Scientist: The target is a bacterial IraD/Gp25-like domain-containing protein, with this sequence: MSGNESFLGTGFSFPISVDNTGNIAQSRYENSIADSIHIILSTSRGERVMRPDFGCNLNDLVFAPNNARTLALAKHYVEEALTRWEHRIVLQDVSVQSDPDRENQINVKIRYLVRSVNTYFNMVYPFYLERGELDTQSQLG

The starting minibinder is: PNTEPITVTMTFDEVELLDTIVQEKIDELDNQVQAYKAAGDDPEKLKELEEQYDIALDAHRNLLLAMAQ

Here is the predicted structure of the unmutated complex.
């Protein structure tokens, strides 16, 4: 909840008026990295026939219980995916915590160094869990 | 410059290799842009490098999107 300057620094790279001016290459670079991270983390891998390995196994956790093991797995899957596919950053920390207000949400907090500017950025990626109906059906039934 | 998109057909492996190459080129261009900005003595070259840089960033994003499909 305390999304201090950290969240502002990643979620809202202003303004992405680009291109014909050429004066905002740095902001465009940072936005390109943020876009890449979102694409990587939101892309499922491993469930399609003849599947490429691009993406993140985070989506394998969608039916997992919201517990410490799930948080640890999410951390590892995010670290693996970003290390594999986003080469312009040095991943500093991935911290995964259950959202205090939403039982089925975990928040992946990512701190990374952008090599070219030697500057740290922070990003929060929310991930939503769904109870496995088949696994919890007898309890709710 | 011509910004109209064209369509090509590639395998996933081809796109992955190209994306790796593009990411390496982006790092190279970023270093060059930073160096020429710091020196400040060749604005025409800087402009040329920044144009290549923008193109490489767009290419990377498109290759990522292709792999995500």
């Amino acid at each position: 909840m305390s999304g201090n300057e950290s969240f502002l620094g990643t979620g809202f790279s202003f303004p992405i008026s680009v291109d014909n001016t050429g004066n905002i290459a740095q902001s465009r670079y940072e936005n390109s990295i943020a876009d890449s991270i979102h694409i990587i983390l939101s892309t499922s891998r491993g469930e399609r026939v003849m599947r490429p390995d691009f993406g993140c196994n985070l989506n394998d956790l969608v039916f997992a219980p919201n517990n410490a093991r799930t948080l640890a797995l999410a951390k590892h899957y995010v670290e693996e995916a970003l290390t594999r596919w986003e080469h312009r950053i040095v991943l500093q920390d991935v911290s995964v915590q259950s959202d205090p207000d939403r039982e089925n949400q975990i928040n992946v907090k990512i701190r990374y160094l952008v090599r070219s500017v030697n500057t740290y950025f922070n990003m929060v990626y929310p991930f939503y869990l769904e109870r496995g109906e088949l696994d919890t059906q007898s309890q709710l039934g | 410059p011509n910004t109209e998109p064209i369509t090509v057909t590639m395998t996933f492996d081809e796109v992955e290799l190209l994306d790796t190459i593009v990411q390496e080129k982006i790092d190279e261009l970023d270093n060059q842009v930073q160096a020429y900005k710091a020196a400040g003595d060749d604005p025409e070259k800087l402009k040329e490098l920044e144009e290549q840089y923008d193109i490489a960033l767009d290419a990377h994003r498109n290759l990522l999107l292709a792999m995500a499909q």

Colleague: All structures and binding effects here are computational predictions, with no experimental measurements behind them.

Scientist: What happens with Y53->F and D54->N in the binder's second helix?

Colleague: The pair is favored by the calculation and becomes the template, the best design so far, on which further changes are made. F53 keeps the tyrosine's contact with target Y29, though not with A25. N54 replaces a salt bridge to target R28 with a hydrogen bond. Both changes reduce polarity or charge, but neither can be credited alone.

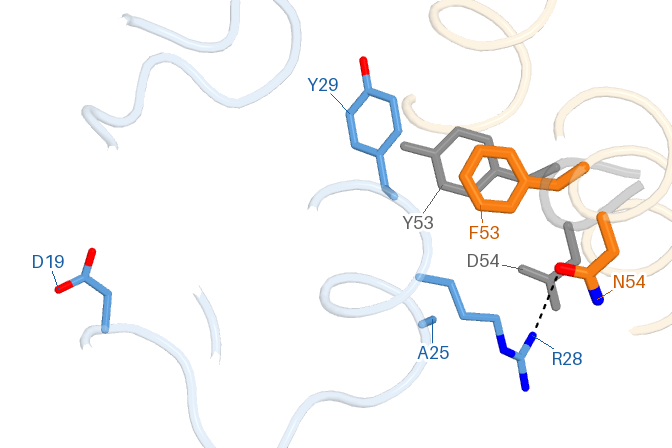
Y53->F and D54->N near target A25, R28 and Y29, with old side chains gray, new ones orange and target residues blue. Here and below, any dashes link polar atoms that lie close in one sampled model; the text counts only contacts that most of the models share.

Scientist: And E16->D, in the first helix?

Colleague: Predicted binding is weaker. E16 forms a salt bridge with target R84 and rests against W85. The shorter aspartate might reach them less easily, but this variant has no reliable modelled placement to confirm that.

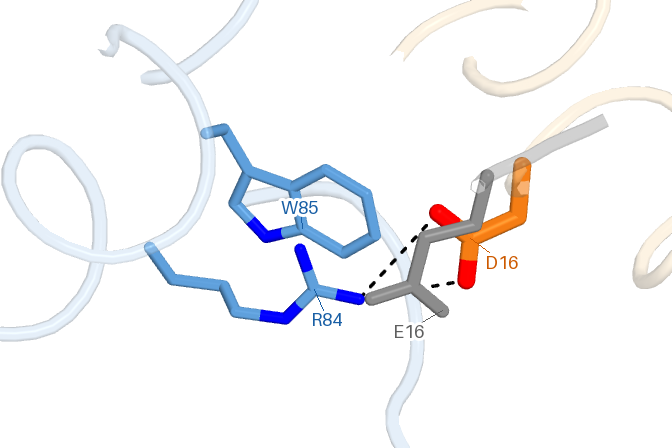
E16->D beside target R84 and W85.

Scientist: What does D30->I do in that same helix?

Colleague: It outperforms in silico by a wide margin and becomes the template. D30 touches target Y29 and hydrogen-bonds to S116, whereas isoleucine lies against both A25 and Y29. A nonpolar side chain probably suits this patch because it avoids the cost of burying a charge. The gain comes despite losing the S116 bond and one from binder Q23 to the backbone of target W85.

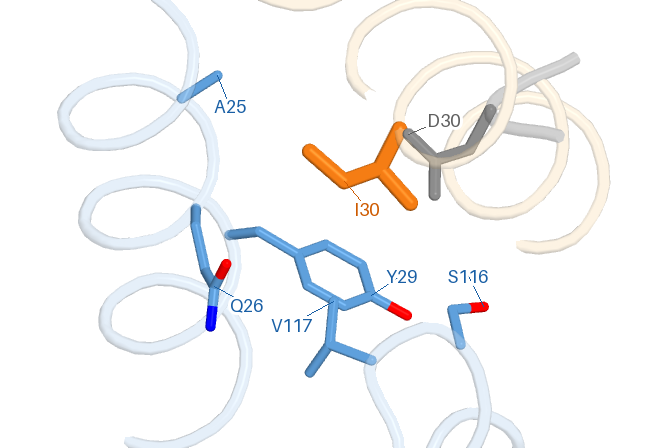
D30->I among target A25, Y29 and S116.

Scientist: How about V33->T with L64->V?

Colleague: The design is predicted to bind much worse, and its position on the target is uncertain. Binder V33 only grazes target A25, while L64 nestles among target S36, I39 and F54. Shortening that leucine is the likelier cause, since valine would fill less space and suits helices less well.

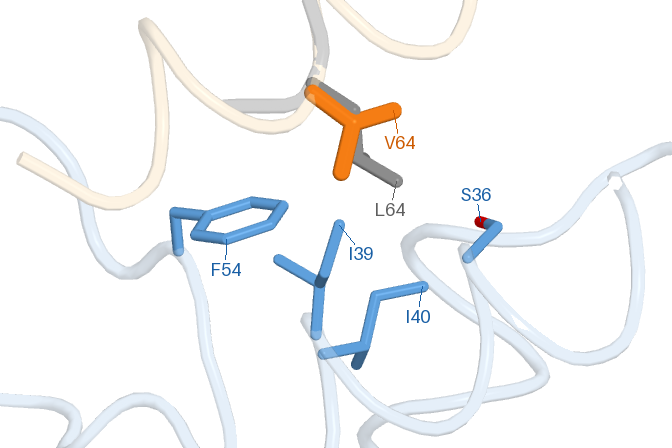
L64->V near target S36, I39 and F54.

Scientist: What about N31->E?

Colleague: It is predicted to be harmless, with no gain, so the template stays. Either side chain just brushes target S116, suggesting that this edge of the first helix has room for a charge.

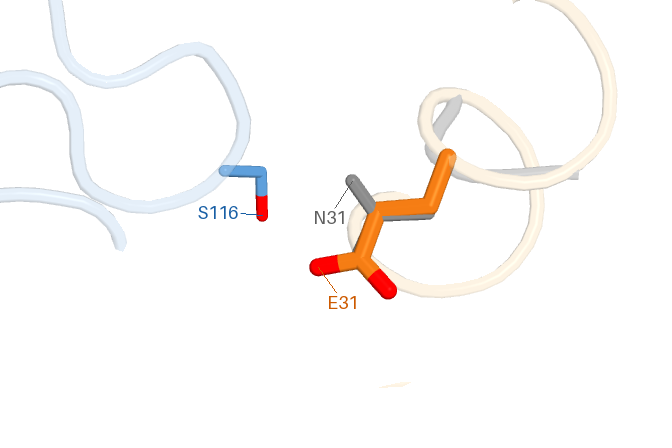
N31->E beside target S116.

Scientist: And Q34->N together with M67->F?

Colleague: They underperform in silico. In the first helix, N34 loses the glutamine's hydrogen bond to target Q26. In the second, F67 keeps target F54 and adds W85. Binder D27 gains contact with target S116, but binder F12 loses F54. The new ring may compete with F12, though the lost hydrogen bond could also matter.

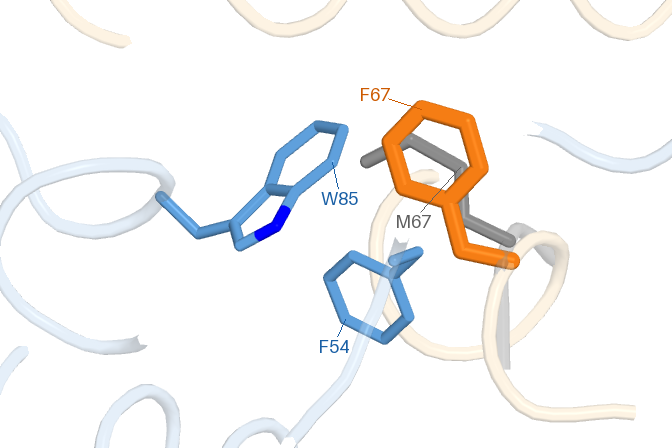
M67->F beside target F54 and W85.

Scientist: What comes of Q23->R and D27->R?

Colleague: The calculation strongly disfavors them and finds no dependable binding arrangement. In the template, binder Q23 hydrogen-bonds to the backbone of target H87, while D27 bonds to target Y29 and S116 and lies against R88. Long, positive side chains could disrupt those bonds and repel that arginine.

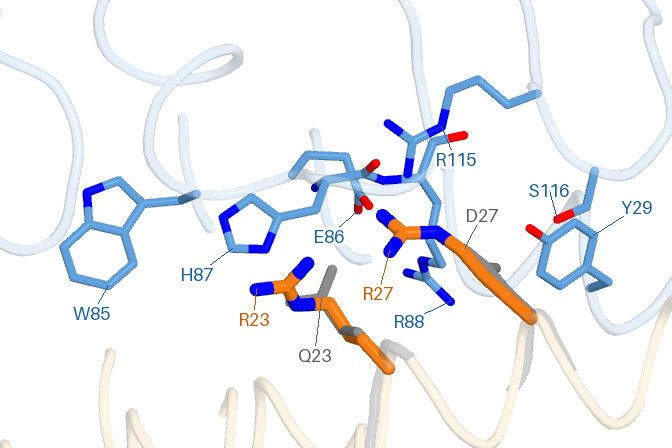
Q23->R and D27->R near target Y29, H87, R88 and S116, with the variant overlaid on the earlier design's pose.

Scientist: How does A68->Y fare, at the end of the second helix?

Colleague: Predicted binding is far weaker. The alanine's methyl group sits against target T43 and F54, and a tyrosine ring probably cannot fit there. That remains an inference, because the variant cannot be placed with confidence.

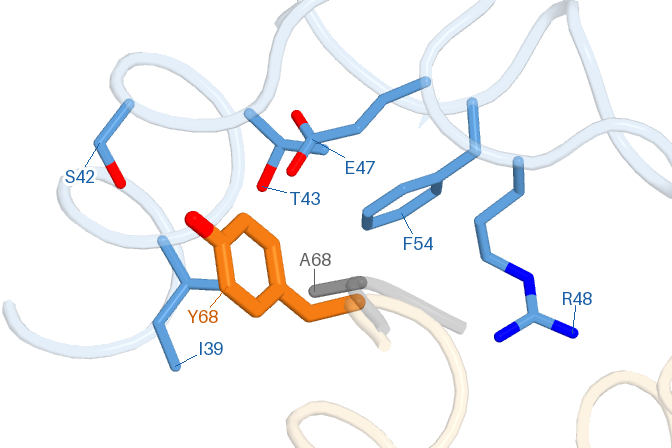
A68->Y near target T43 and F54.

Scientist: And T20->Q with V33->Y, both in the first helix?

Colleague: These are predicted to be very harmful. Yet Q20 makes fuller contact with target H87 than threonine does, and Y33 does likewise with target A25 compared with valine. The contacts don't explain the result, a reminder that touching more of the target need not help.

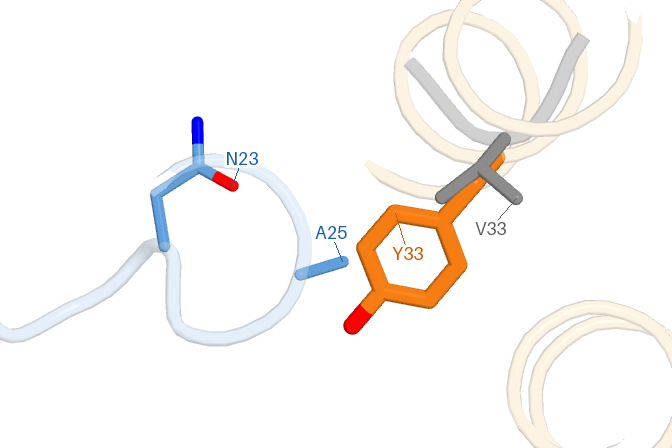
V33->Y beside target N23 and A25.

Scientist: What about L46->E and L57->A in the second helix?

Colleague: They underperform badly in silico. Position 46 has no lasting target contact either way, but alanine at 57 loses the leucine's contact with target R28. Binder Q23 and M67 gain contacts with target W85, evidently without compensating. Losing nonpolar cover for the arginine's long stem may be costly, although E46 could also unsettle the binder's fold.

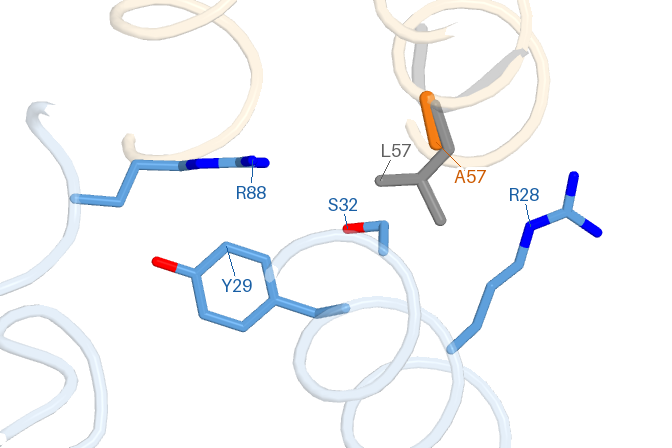
L57->A near target R28, Y29 and S32.

Scientist: Does D13->E make a difference?

Colleague: Predicted binding is essentially unchanged, and the template stays. Neither acid at this first-helix position engages the target consistently, so the extra length probably has little to act on.

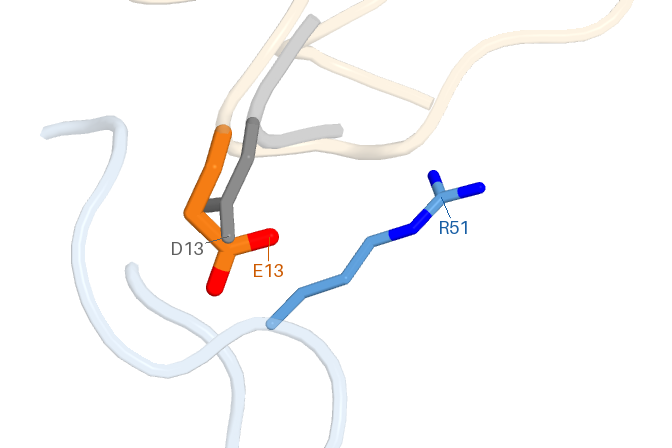
D13->E near target R51.

Scientist: And F12->L with L65->K?

Colleague: That design is predicted to bind far worse. Binder F12 lies against target R51, F54 and W85, while leucine only skims M50 and P52. On the second helix, K65 gives up the leucine's contact with target I39. Both changes remove hydrophobic packing, so either or both could be responsible.

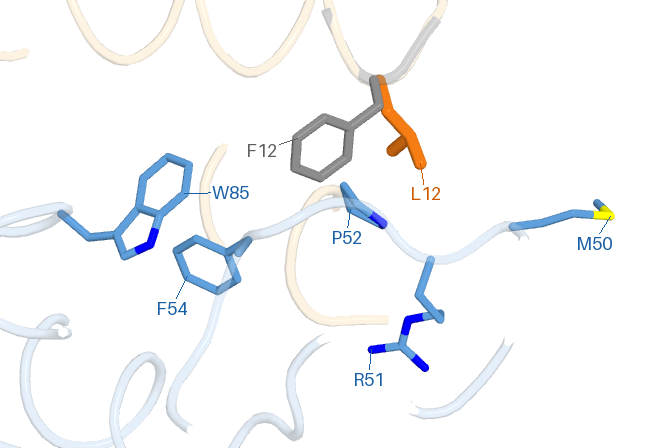
F12->L among target M50, R51, P52, F54 and W85.

Scientist: What happens with L57->F and L64->A?

Colleague: They are heavily disfavored by the calculation, leaving the docking uncertain. Phenylalanine puts a rigid ring where leucine meets target R28, and alanine removes most of the side chain that meets target S36, I39 and F54. Crowding and a cavity are both plausible.

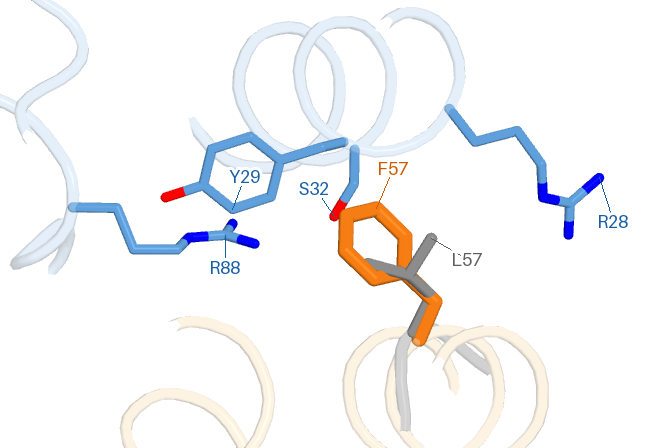
L57->F near target R28, Y29 and S32, with the variant overlaid on the earlier design's pose.

Scientist: And Q69->N, at the binder's tip?

Colleague: It performs about the same in silico and is not kept. Glutamine has no persistent target contact here, and asparagine makes only a glancing one with target R48, apparently too little to matter.

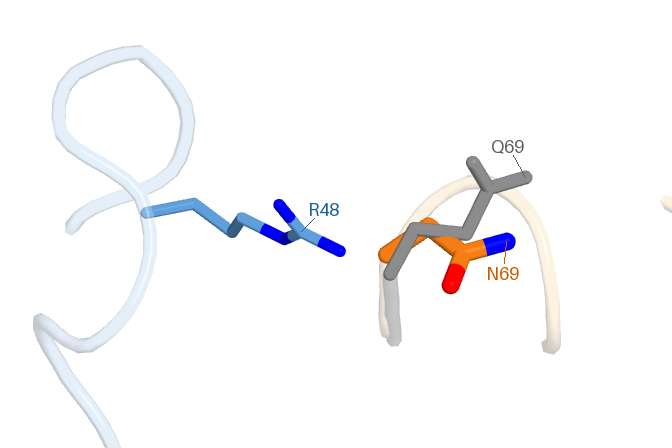
Q69->N beside target R48.

Scientist: How about Q23->A with L57->W?

Colleague: Predicted binding is much weaker, with no trustworthy model of the complex. Alanine cannot make the glutamine's hydrogen bond to the backbone of target H87, and tryptophan may be too bulky beside target R28. Smaller and larger replacements for L57 have both fared poorly, though always with another change.

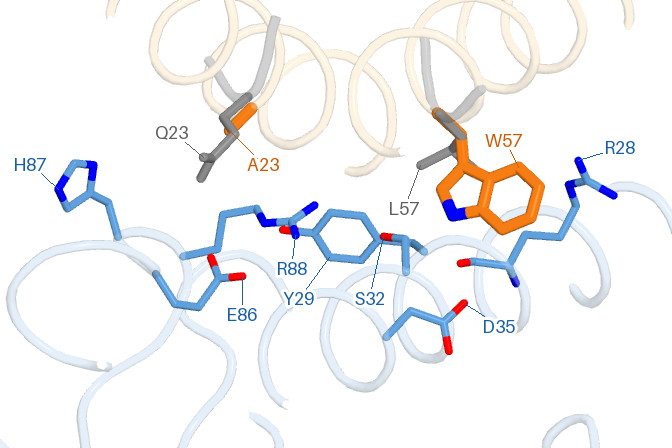
L57->W and Q23->A near target R28, Y29, H87 and R88.

Scientist: What do M10->L and N31->P do?

Colleague: The pair is predicted to be very harmful. Binder position 10, in a loop, stays clear of the target, and position 31 loses only a faint contact with target S116. Since glutamate is tolerated at 31, I suspect the backbone: proline lacks the amide hydrogen a helix needs and could kink it.

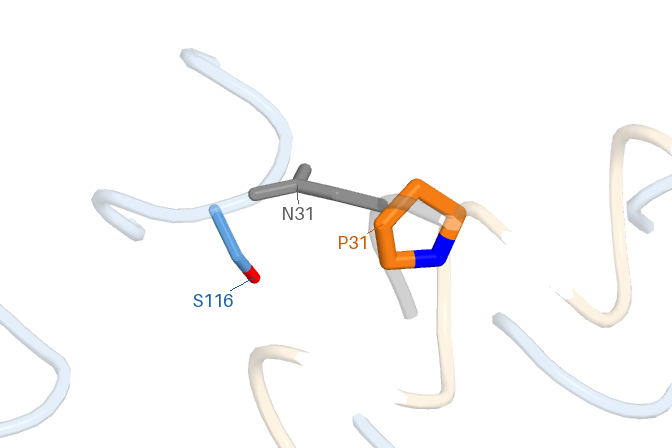
N31->P beside target S116.

Scientist: What does E16->D do on the present template, which carries I30?

Colleague: This time it is predicted to be harmless, though no better, so E16 stays. Aspartate preserves both the salt bridge to target R84 and the contact with W85. Perhaps I30 steadies the complex enough to tolerate the shorter acid. A change's effect can depend on its background.

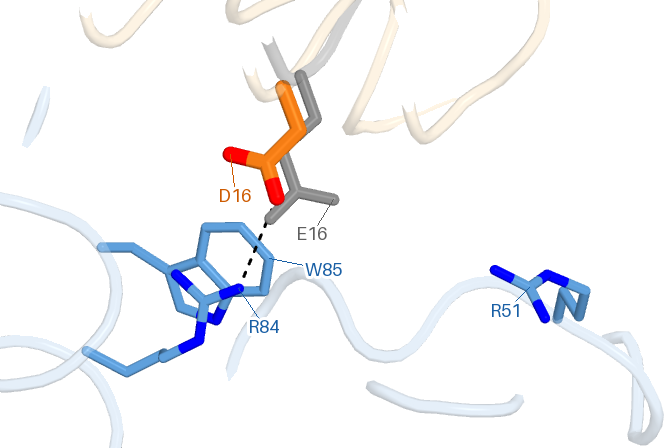
E16->D near target R51, R84 and W85.

Scientist: And Q34->L with K37->A, toward the end of the first helix?

Colleague: They are predicted to be helpful, and this becomes the template. L34 trades the hydrogen bond to target Q26 for contact with G22, while A37 lightly meets target G22 and V18. Binder L46 also settles against target T21. Glycine has no side chain, so nonpolar groups may be able to approach closely here, but the two changes' contributions cannot be separated.

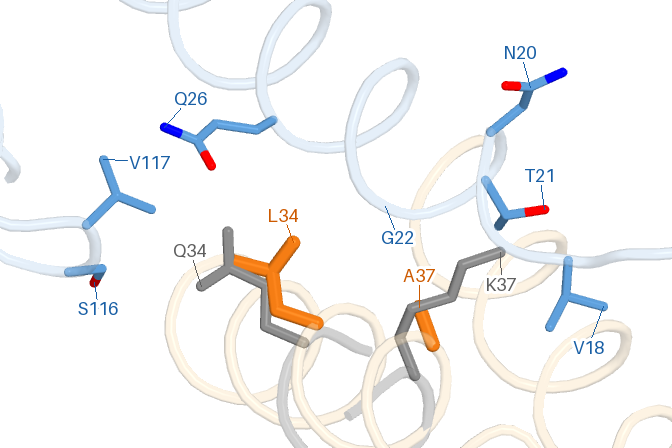
Q34->L and K37->A near target V18, T21, G22 and Q26.

Scientist: What about N54->D with M67->N?

Colleague: Together they underperform sharply in silico. Binder D54 restores the salt bridge to target R28, which N54 now scarcely reaches, and N67 still meets target F54. However, binder F12 loses target F54, H60 loses its hydrogen bond to target R88, and L65 loses target I39. A polar residue at 67 may disturb this hydrophobic cluster, though D54 may share the blame.

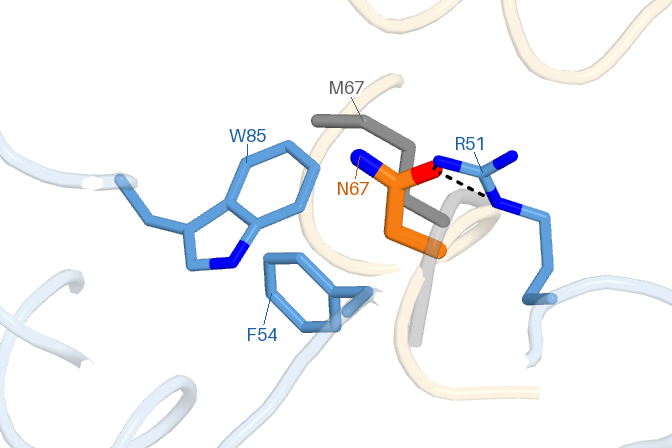
M67->N near target R51, F54 and W85.

Scientist: Which design is best overall?

Colleague: The one carrying Y53->F, D54->N, D30->I, Q34->L and K37->A. It is predicted to bind far better than the start, with a confidently modelled interface: PNTEPITVTMTFDEVELLDTIVQEKIDELINQVLAYAAAGDDPEKLKELEEQFNIALDAHRNLLLAMAQ

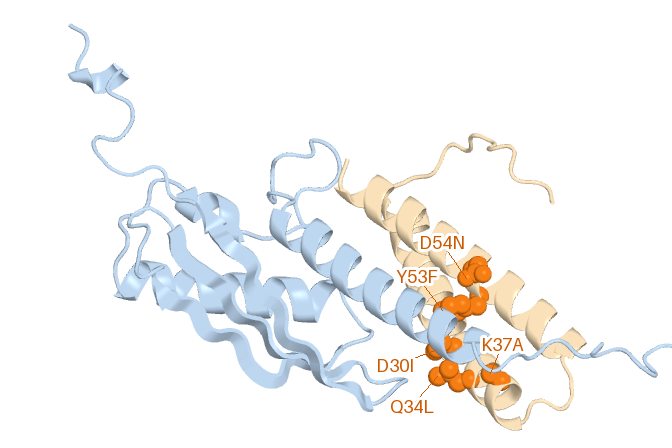
The final complex, with the target pale blue, the binder pale orange and side chains that differ from the start as orange spheres.

Scientist: So what does this target want from a binder?

Colleague: The predictions favor nonpolar cover for target A25 and Y29, supplied by binder I26, I30 and F53, with I30 the clearest single gain. Binder L34 and L46 extend that cover toward target G22, T21 and V18, and leucine at 57 suits target R28. Around target F54, I39 and T43, they favor an aromatic ring at binder position 12, leucines at 64 and 65, methionine at 67 and a small residue at 68.

The favored design also keeps polar partners: an acid at 16 for target R84, D27 for target Y29, H60 for target R88, R61 for target D35, and backbone bonds from 68 and 69 to target R48.

The predictions argue against aspartate at 30 and tyrosine at 68. With less certainty, because these changes come in pairs, they also discourage shrinking L64, resizing L57, replacing F12, Q23, V33, L65 or M67, putting arginines near target R88, and placing proline within the first helix.